# Designing a minibinder against the acetolactate synthase small subunit

The target was the acetolactate synthase small subunit from Bacillota.

Target sequence: MSIDKEKFMVGLIVANHHGVLNRVAGLYSKRGYNIDSLAVGETEDASLSRMTIVSTGDDYIREQVVKQLNKLHDVKKAVLLDMDDAVSVEHLLIKIKINGEGNADIADLINSFSGKVADFSEGCIIADITGGNDQINDFIERCRPSGILEICRSGLISLSRGMENLLGIHDVNKF

Starting binder sequence: ERYEFKLGEDVILVIYRKGDKFIAVVRDYETGKETPFTISQPKLTAKHLDFAKKIALNNLANAN

Backbone model:
């Protein structure tokens, strides 16, 4: 019903065939769907990868994305993940300019987000922060007055809570 | 070159040169927590060392 655009998150399991990432991203590109972030990595089964794609769209777009992804040959399953209930995390590396008397303030800011300093160099510092999307974005905004030299962020990764897995496999741990 | 600082009763910070940079490692011997970071400076000043002590304590508190 709603035409309001909101962030939504899709989780996918895909076969690790050549070109699968291109086909998933191509679906988004061809249909004009926005991609805010995309993360991908192998599962415990090396033939399968898990993707997490964050996009912005209305209710119609959200429903269509999931349906269209599930029609792709190499997509084993695509589901809409609950942004409010899923366990989600993103990792940030950020290179922040430091000058004069600003070093203590930046160290305190990093500490206040439970982050760590990975390196300090002449004129800059690299911090790593792990957290939810809003926490990461808030930290980035607080760094702007000091000057941001470079950001590398992973994009969100996410799992639904509880015993269900994306594929619905019952005996995943039996050997 | 090597520096060693006692930052707390069981908390030791060691800084040593490795090539063109320094490696800093802080360890809490009571808990066994340990975390490293690098200092990419050609030479360490007293100001650098003071900052490293602050970073070490903050990183150690946020280890885990």
């Amino acid at each position: 019903m709603s035409i309001d655009k909101e962030k939504f998150m899709v989780g996918l399991i895909v076969a690790n065939h050549h070109g699968v990432l291109n086909r998933v991203a191509g679906l988004y590109s061809k249909r004009g769907y926005n991609i805010d972030s995309l993360a991908v990595g192998e599962t415990e089964d090396a033939s399968l990868s898990r993707m997490t794609i964050v996009s912005t769209g209305d209710d119609y777009i959200r429903e269509q994305v999931v349906k269209q992804l599930n029609k792709l040959h190499d997509v084993k399953k695509a589901v809409l993940l609950d942004m409010d209930d899923a366990v989600s995390v993103e990792h940030l590396l950020i290179k922040i300019k430091i000058n004069g008397e600003g070093n203590a303030d930046i160290a305190d800011l990093i500490n206040s987000f439970s982050g760590k300093v990975a390196d300090f160099s002449e004129g800059c510092i690299i911090a790593d922060i792990t957290g939810g999307n809003d926490q990461i974005n808030d930290f980035i905004e607080r760094c702007r007055p000091s000057g941001i030299l470079e950001i590398c962020r992973s994009g969100l990764i996410s799992l639904s809570r509880g015993m269900e897995n994306l594929l619905g496999i019952h005996d995943v741990n039996k050997f | 070159e090597r520096y060693e600082f006692k930052l707390g009763e069981d908390v030791i910070l060691v800084i040593y040169r490795k090539g063109d940079k320094f490696i800093a490692v802080v360890r809490d011997y009571e808990t066994g927590k340990e975390t490293p970071f690098t200092i990419s400076q050609p030479k360490l000043t007293a100001k650098h060392l003071d900052f490293a002590k602050k970073i070490a304590l903050n990183n150690l508190a946020n280890a885990n």

Every structure and outcome here came from a structure prediction model, and none was tested by experiment.

## 1. Positions 51 and 55

We begin with two replacements in the binder's helix, F to I at position 51 and I to W at position 55. The calculation strongly disfavored this variant, and could not place it reliably on the target.

In the starting design, F51 rested against the target's N103, A107, F120 and I125, while I55 met target V117 and F120. Shrinking one side chain and enlarging the other may have spoiled the fit to this largely hydrophobic patch, though either could have been responsible. The starting design remained the parent sequence.

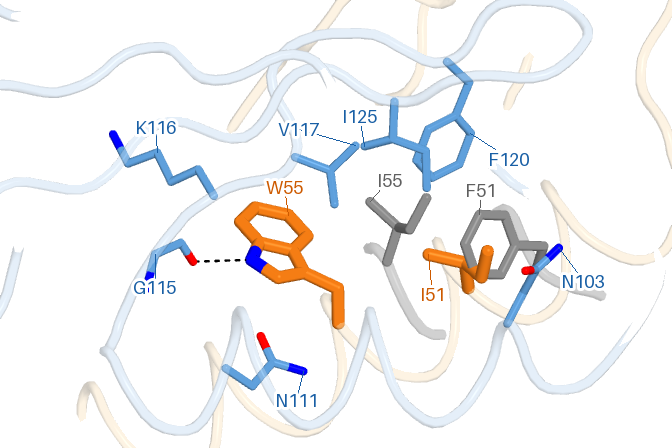
F to I at position 51 and I to W at position 55 near target N103, V117, F120 and I125, with old side chains gray, new ones orange and target residues blue. In every panel, a dashed line is a polar contact in that particular model; some don't hold up in repeat predictions, and the text doesn't count them.

## 2. Positions 37, 38 and 48

This variant combined F to L at position 37, T to K at position 38 and H to W at position 48. Predicted affinity was far lower, with no dependable binding arrangement.

The binder's F37 had touched target A118, and its H48 had touched target F120. Between strands, binder T38 had paired its backbone with target A118 and F120, and it also hydrogen-bonded to target D119. Threonine suits a strand, so losing it may have disturbed that pairing, but its effect was not isolated. All three replacements were dropped.

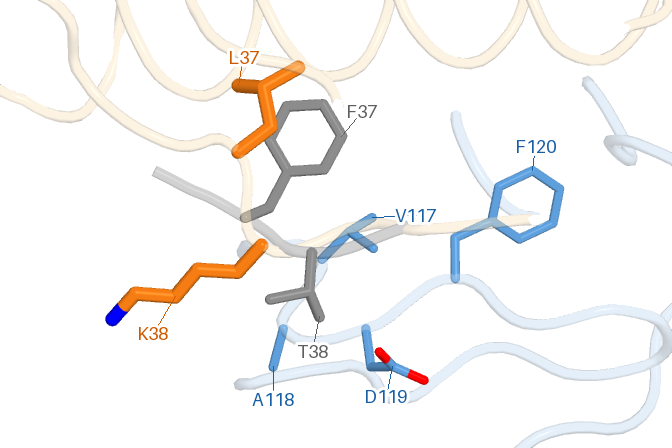
T to K at position 38 and F to L at position 37, beside target V117, A118, D119 and F120.

## 3. Position 42

Next came P to R at position 42, in a binder loop. The calculation had no real preference.

The proline had only grazed target E122. Arginine could in principle pair with that acid, but it made no lasting contact, and the parent sequence stayed.

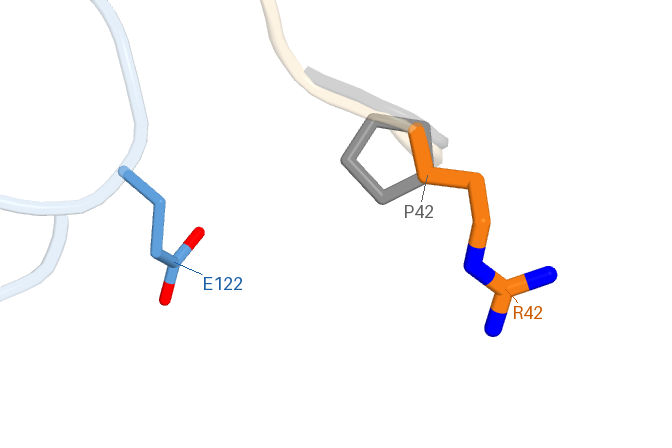
P to R at position 42, near target E122.

## 4. Position 58

Replacing N to V at position 58, in the binder's helix, gave a higher predicted affinity.

The asparagine had lain against target N111 without a hydrogen bond. Valine kept that contact and also reached target A107. A compact nonpolar group probably suited this face of the target's helix better than an unpaired amide. Although binder Q41 lost touch with target F120, and binder F51 with target A107, this variant became the parent sequence.

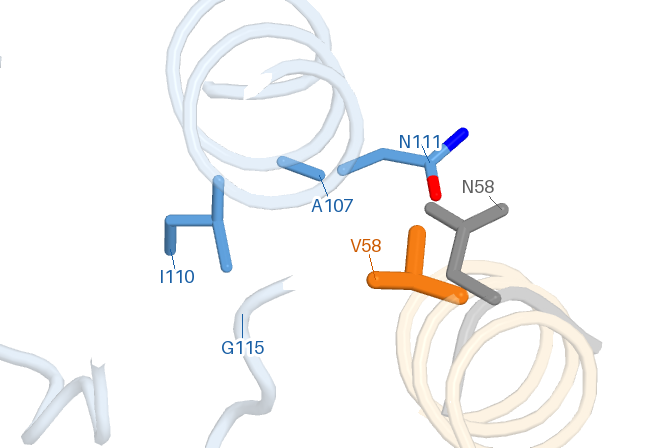
N to V at position 58, with target A107, I110, N111 and G115.

## 5. Position 52

Also in the helix, A to I at position 52 was favored by the calculation.

Alanine had made no steady contact with the target. The longer isoleucine reached the ring of target F120, while binder I39 lost its contact with that ring. Covering the aromatic surface more closely from the helix plausibly explained the gain. I52 was carried forward.

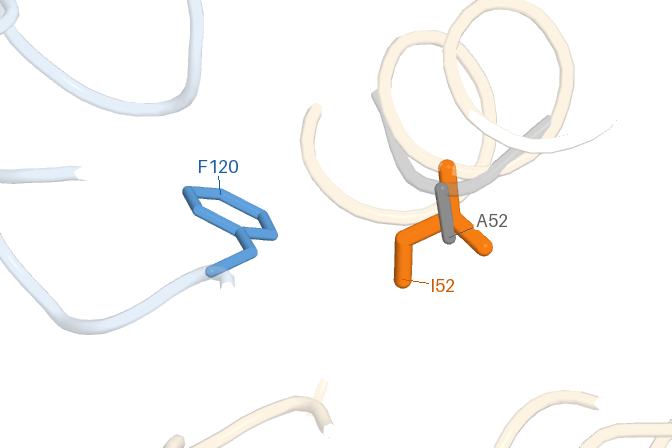
A to I at position 52, beside target F120.

## 6. Positions 47, 51 and 62

Here the helix received K to R at position 47, F to W at position 51 and N to D at position 62. Predicted affinity fell sharply, and the model found no convincing complex.

In the parent sequence, K47 touched target E101, and F51 touched target G102, N103 and F120. Binder N62 hydrogen-bonded to target N111 and the backbone of target G115. Tryptophan may have been too bulky, and aspartate lacks asparagine's hydrogen-bond donor, but these explanations could not be separated. Nothing was kept.

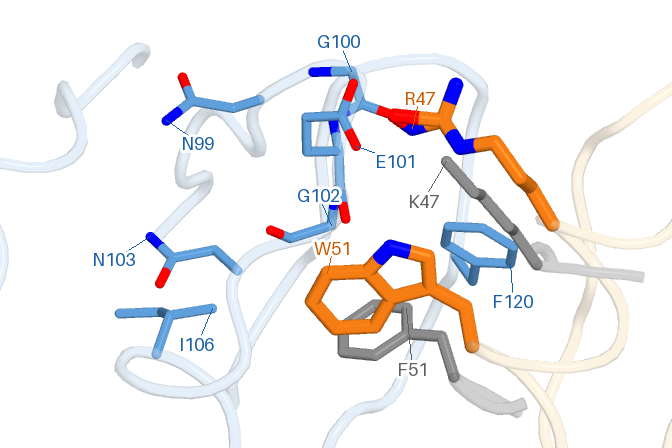
F to W at position 51 and K to R at position 47, near target E101, G102, N103 and F120.

## 7. Positions 39, 52 and 58

The replacements I to F at position 39, I to A at position 52 and V to L at position 58 were heavily disfavored together. No trustworthy pose emerged.

Binder I39, on the pairing strand, had only brushed target D119 and F120, and V58 had rested on target N111. Returning to alanine undid the earlier gain at target F120, and the two larger side chains may have added crowding. The parent sequence stood.

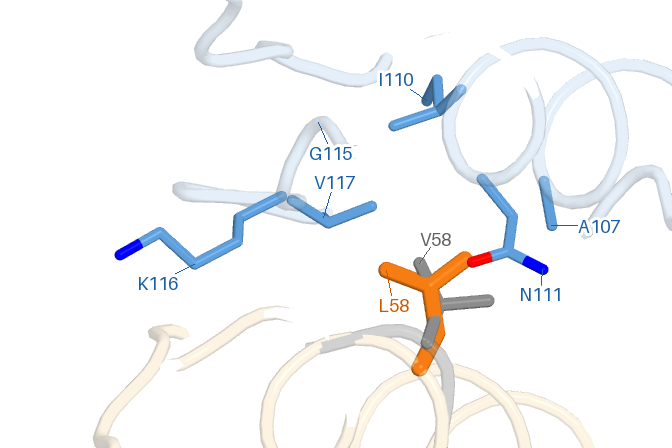
V to L at position 58, near target A107, I110, N111 and V117.

## 8. Position 51

With F to S at position 51 alone, predicted affinity was lower.

The binder's phenylalanine had covered target G102, N103 and F120, whereas serine scarcely reached the latter two. Binder K47 and H48 also lost contact with target E101, and binder Q41 lost its hydrogen bond to the backbone of target S121. The ring apparently both filled space and steadied its neighbors, and it was retained.

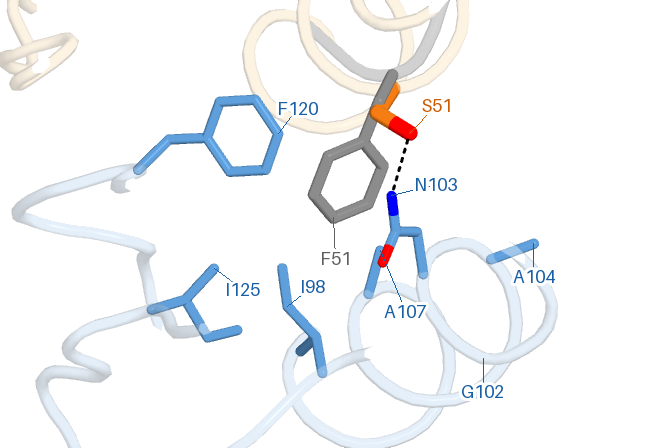
F to S at position 51, among target G102, N103, F120 and I125.

## 9. Position 37

On the binder's pairing strand, F to M at position 37 left predicted affinity essentially unchanged.

Methionine kept the contact with target A118 and added target V117. Binder I39 gained target F120 and binder F51 gained target I106 and I125, while binder I55 lost target F120. Either nonpolar side chain seemed adequate here, and F37 stayed.

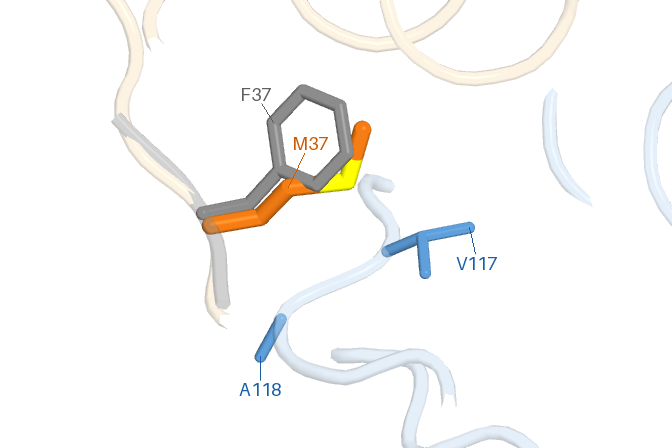
F to M at position 37, beside target V117 and A118.

## 10. Positions 41, 54 and 58

This variant carried Q to V at position 41, K to Y at position 54 and V to Q at position 58. The calculation disfavored it.

In the binder's loop, valine still touched target S121 and E122 but could not keep glutamine's hydrogen bond to the S121 backbone. On the helix, K54 had formed a salt bridge with target D108, and both Y54 and Q58 now hydrogen-bonded to that acid instead. Neutral partners may have been a poor exchange for an opposite charge, although no single replacement could be blamed. None was kept.

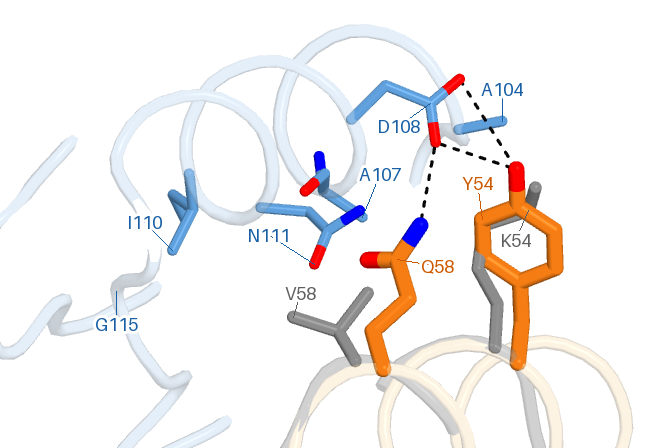
K to Y at position 54 and V to Q at position 58, facing target A104, A107, D108 and N111.

## 11. Positions 41 and 55

Pairing Q to M at position 41 with I to V at position 55 made little difference to the calculation.

Binder M41 touched target F120 and S121, giving up target E122 and the backbone hydrogen bond. The shorter V55 kept target V117 but no longer reached F120. Binder H48 also gained a hydrogen bond to target E122. Gains and losses may have cancelled, and the parent sequence remained.

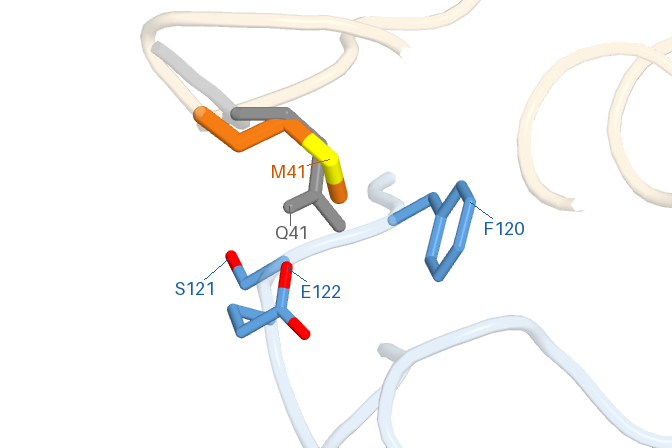
Q to M at position 41, with target F120, S121 and E122.

## 12. Positions 41 and 48

Predicted affinity was higher with Q to L at position 41 and H to Q at position 48.

Binder L41 lost the hydrogen bond to target S121, but lay across target F120, S121 and E122. Binder Q48 preserved histidine's contacts with target E101 and F120 and added a hydrogen bond to the backbone of target G100. Extra nonpolar cover, the new bond, or both could have helped. The pair entered the parent sequence.

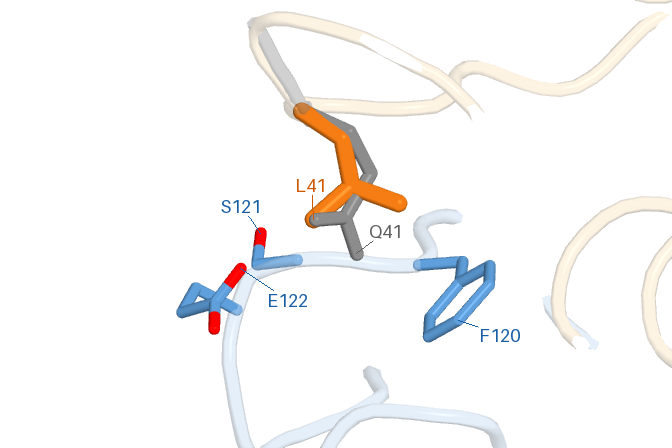
Q to L at position 41, with target F120, S121 and E122.

## 13. Positions 41, 54 and 58

Then came L to F at position 41, K to Y at position 54 and V to L at position 58. This combination was disfavored by a wide margin.

Binder F41 touched the same target residues as leucine had, and L58 touched target A107 and N111. Tyrosine again exchanged the salt bridge to target D108 for a hydrogen bond. That exchange, or the added bulk, may have been costly, but the contacts did not explain so large a drop. The variant was discarded.

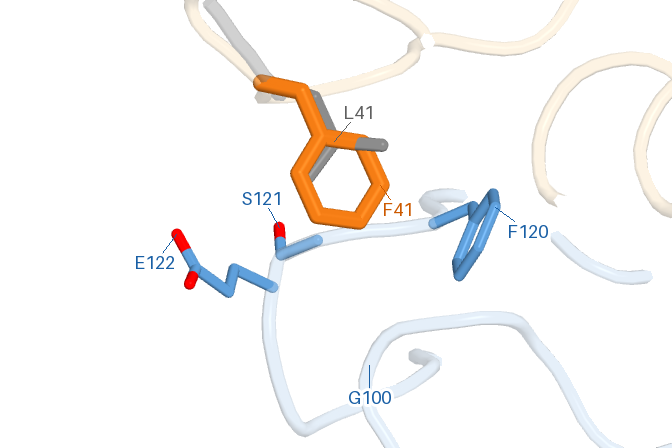
L to F at position 41, near target G100, F120, S121 and E122.

## 14. Position 59

A single helix replacement, N to H at position 59, made predicted affinity much lower.

Like asparagine, histidine touched target K116 and hydrogen-bonded to the backbone of target V117, and it packed against V117 too. However, binder I55 lost target F120, and binder N62 lost its hydrogen bond to target N111. The ring perhaps shifted the helix enough to loosen its neighbors. N59 was retained.

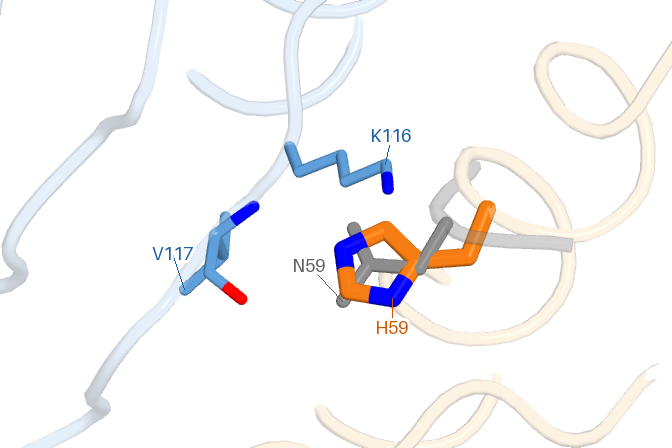
N to H at position 59, beside target K116 and V117.

## 15. Position 47

The calculation was indifferent to K to N at position 47, in the binder's helix.

Both side chains simply touched target E101. The salt bridge seen there in the starting design was already absent from the parent sequence, which may explain why the charge was dispensable. Lysine stayed.

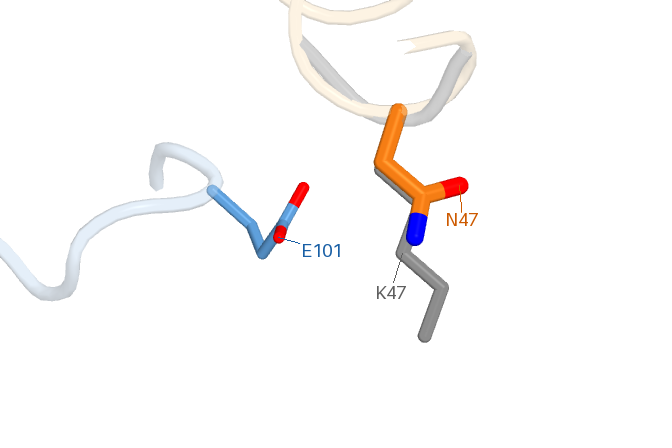
K to N at position 47, beside target E101.

## 16. Position 62

At the end of the binder's helix, N to R at position 62 was disfavored.

Asparagine had hydrogen-bonded to target N111 and the G115 backbone while resting on target S114. Arginine kept these interactions and added bonds to the backbones of N111 and S114, though binder F37 lost target A118. Extra hydrogen bonds did not help, perhaps because a long, flexible side chain is costly to hold still. The replacement was dropped.

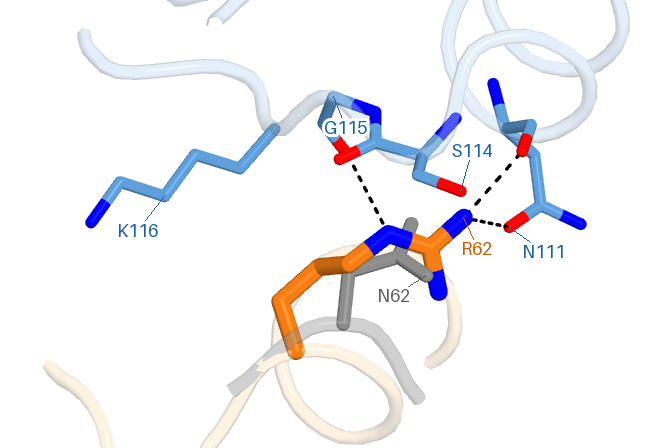
N to R at position 62, with target N111, S114, G115 and K116.

## 17. Position 62

For N to S at position 62, the calculation gave a lower affinity.

The binder's serine hydrogen-bonded to the backbone of target S114 but lost the bonds to target N111 and G115. It was probably too short to bridge them, and asparagine stayed.

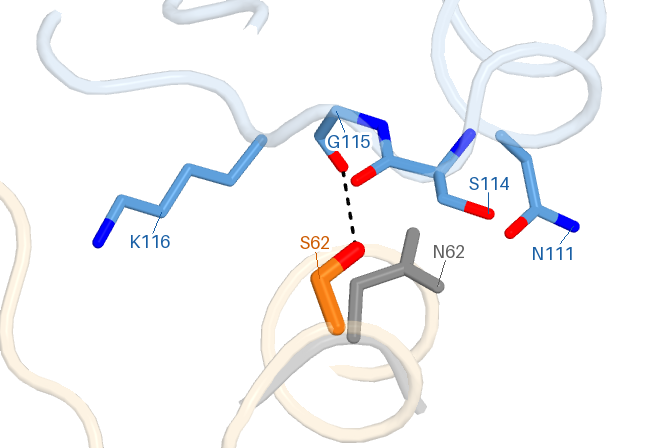
N to S at position 62, with target N111, S114, G115 and K116.

## 18. Positions 24, 30 and 63

This variant joined A to G at position 24, E to K at position 30 and A to V at position 63. The calculation favored it.

Neither binder position 24, in a strand, nor 30, in a loop, contacted the target steadily before or after. Binder V63, just past the helix, grazed target K116, which alanine had not. Binder V58 regained target A107, while binder F37 lost target A118. These small shifts did not explain the gain, but all three replacements were carried forward.

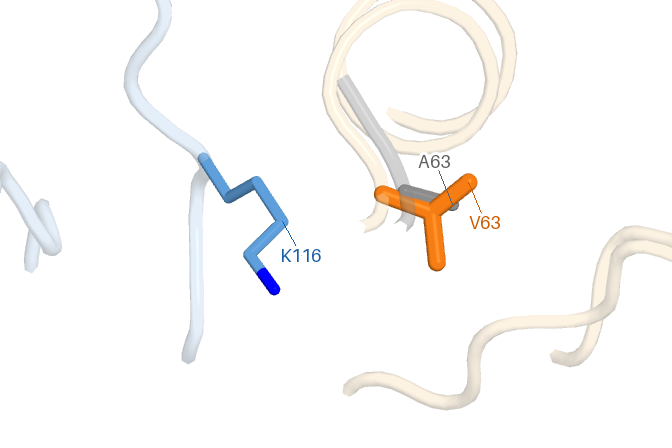
A to V at position 63, near target K116.

## 19. Position 62

Lengthening the binder's amide, with N to Q at position 62, lowered predicted affinity.

Glutamine kept the hydrogen bonds to target N111 and G115 and also touched target K116, but binder N59 no longer packed against target V117. As with arginine and serine, a side chain of different length seemed to fit less well. The parent sequence was kept.

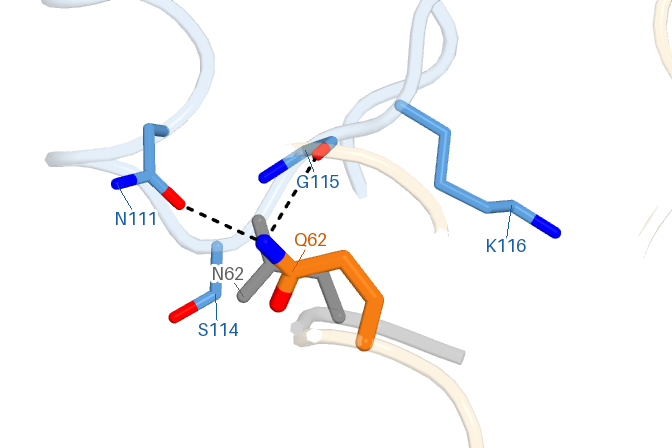
N to Q at position 62, with target N111, S114, G115 and K116.

## What the predictions favored

The best design was variant 18, which had a confidently modelled interface and was strongly favored over the start. It carried G24, K30, L41, Q48, I52, V58 and V63.

Final binder sequence: ERYEFKLGEDVILVIYRKGDKFIGVVRDYKTGKETPFTISLPKLTAKQLDFIKKIALVNLANVN

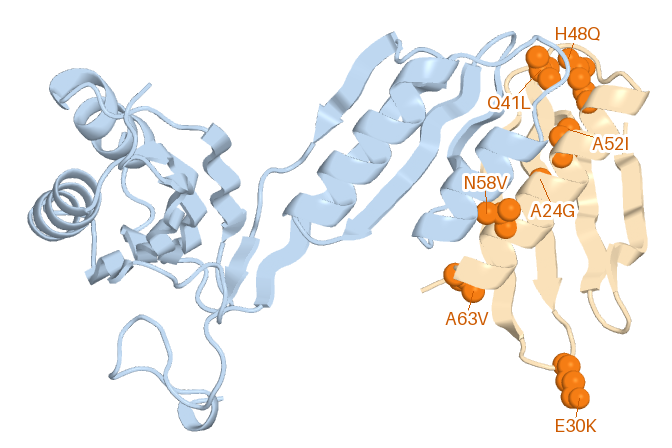
The final complex, with the target pale blue, the binder pale orange and side chains that differ from the start as orange spheres.

The predictions favored a binder that paired with the target's strand and covered its F120. Binder T38 and S40 supplied the backbone pairing and hydrogen bonds to target D119. Around F120, the calculation preferred phenylalanine to serine at binder position 51 and isoleucine to alanine at 52, with I55 alongside. Binder L41 and Q48 were favored as a pair.

Along the target's helix, the favored design had a compact valine at binder position 58 and a lysine at 54 facing target D108. Asparagines at binder positions 59 and 62 hydrogen-bonded to the target's backbone, and every substitute tried there fared worse. Binder positions 37, 42 and 47 each tolerated a replacement.

The predictions argued against removing the ring at binder position 51 or resizing either asparagine, even for extra contacts. Tryptophan at 48, 51 or 55, tyrosine at 54 and leucine at 58 also looked risky, though these appeared only in combinations.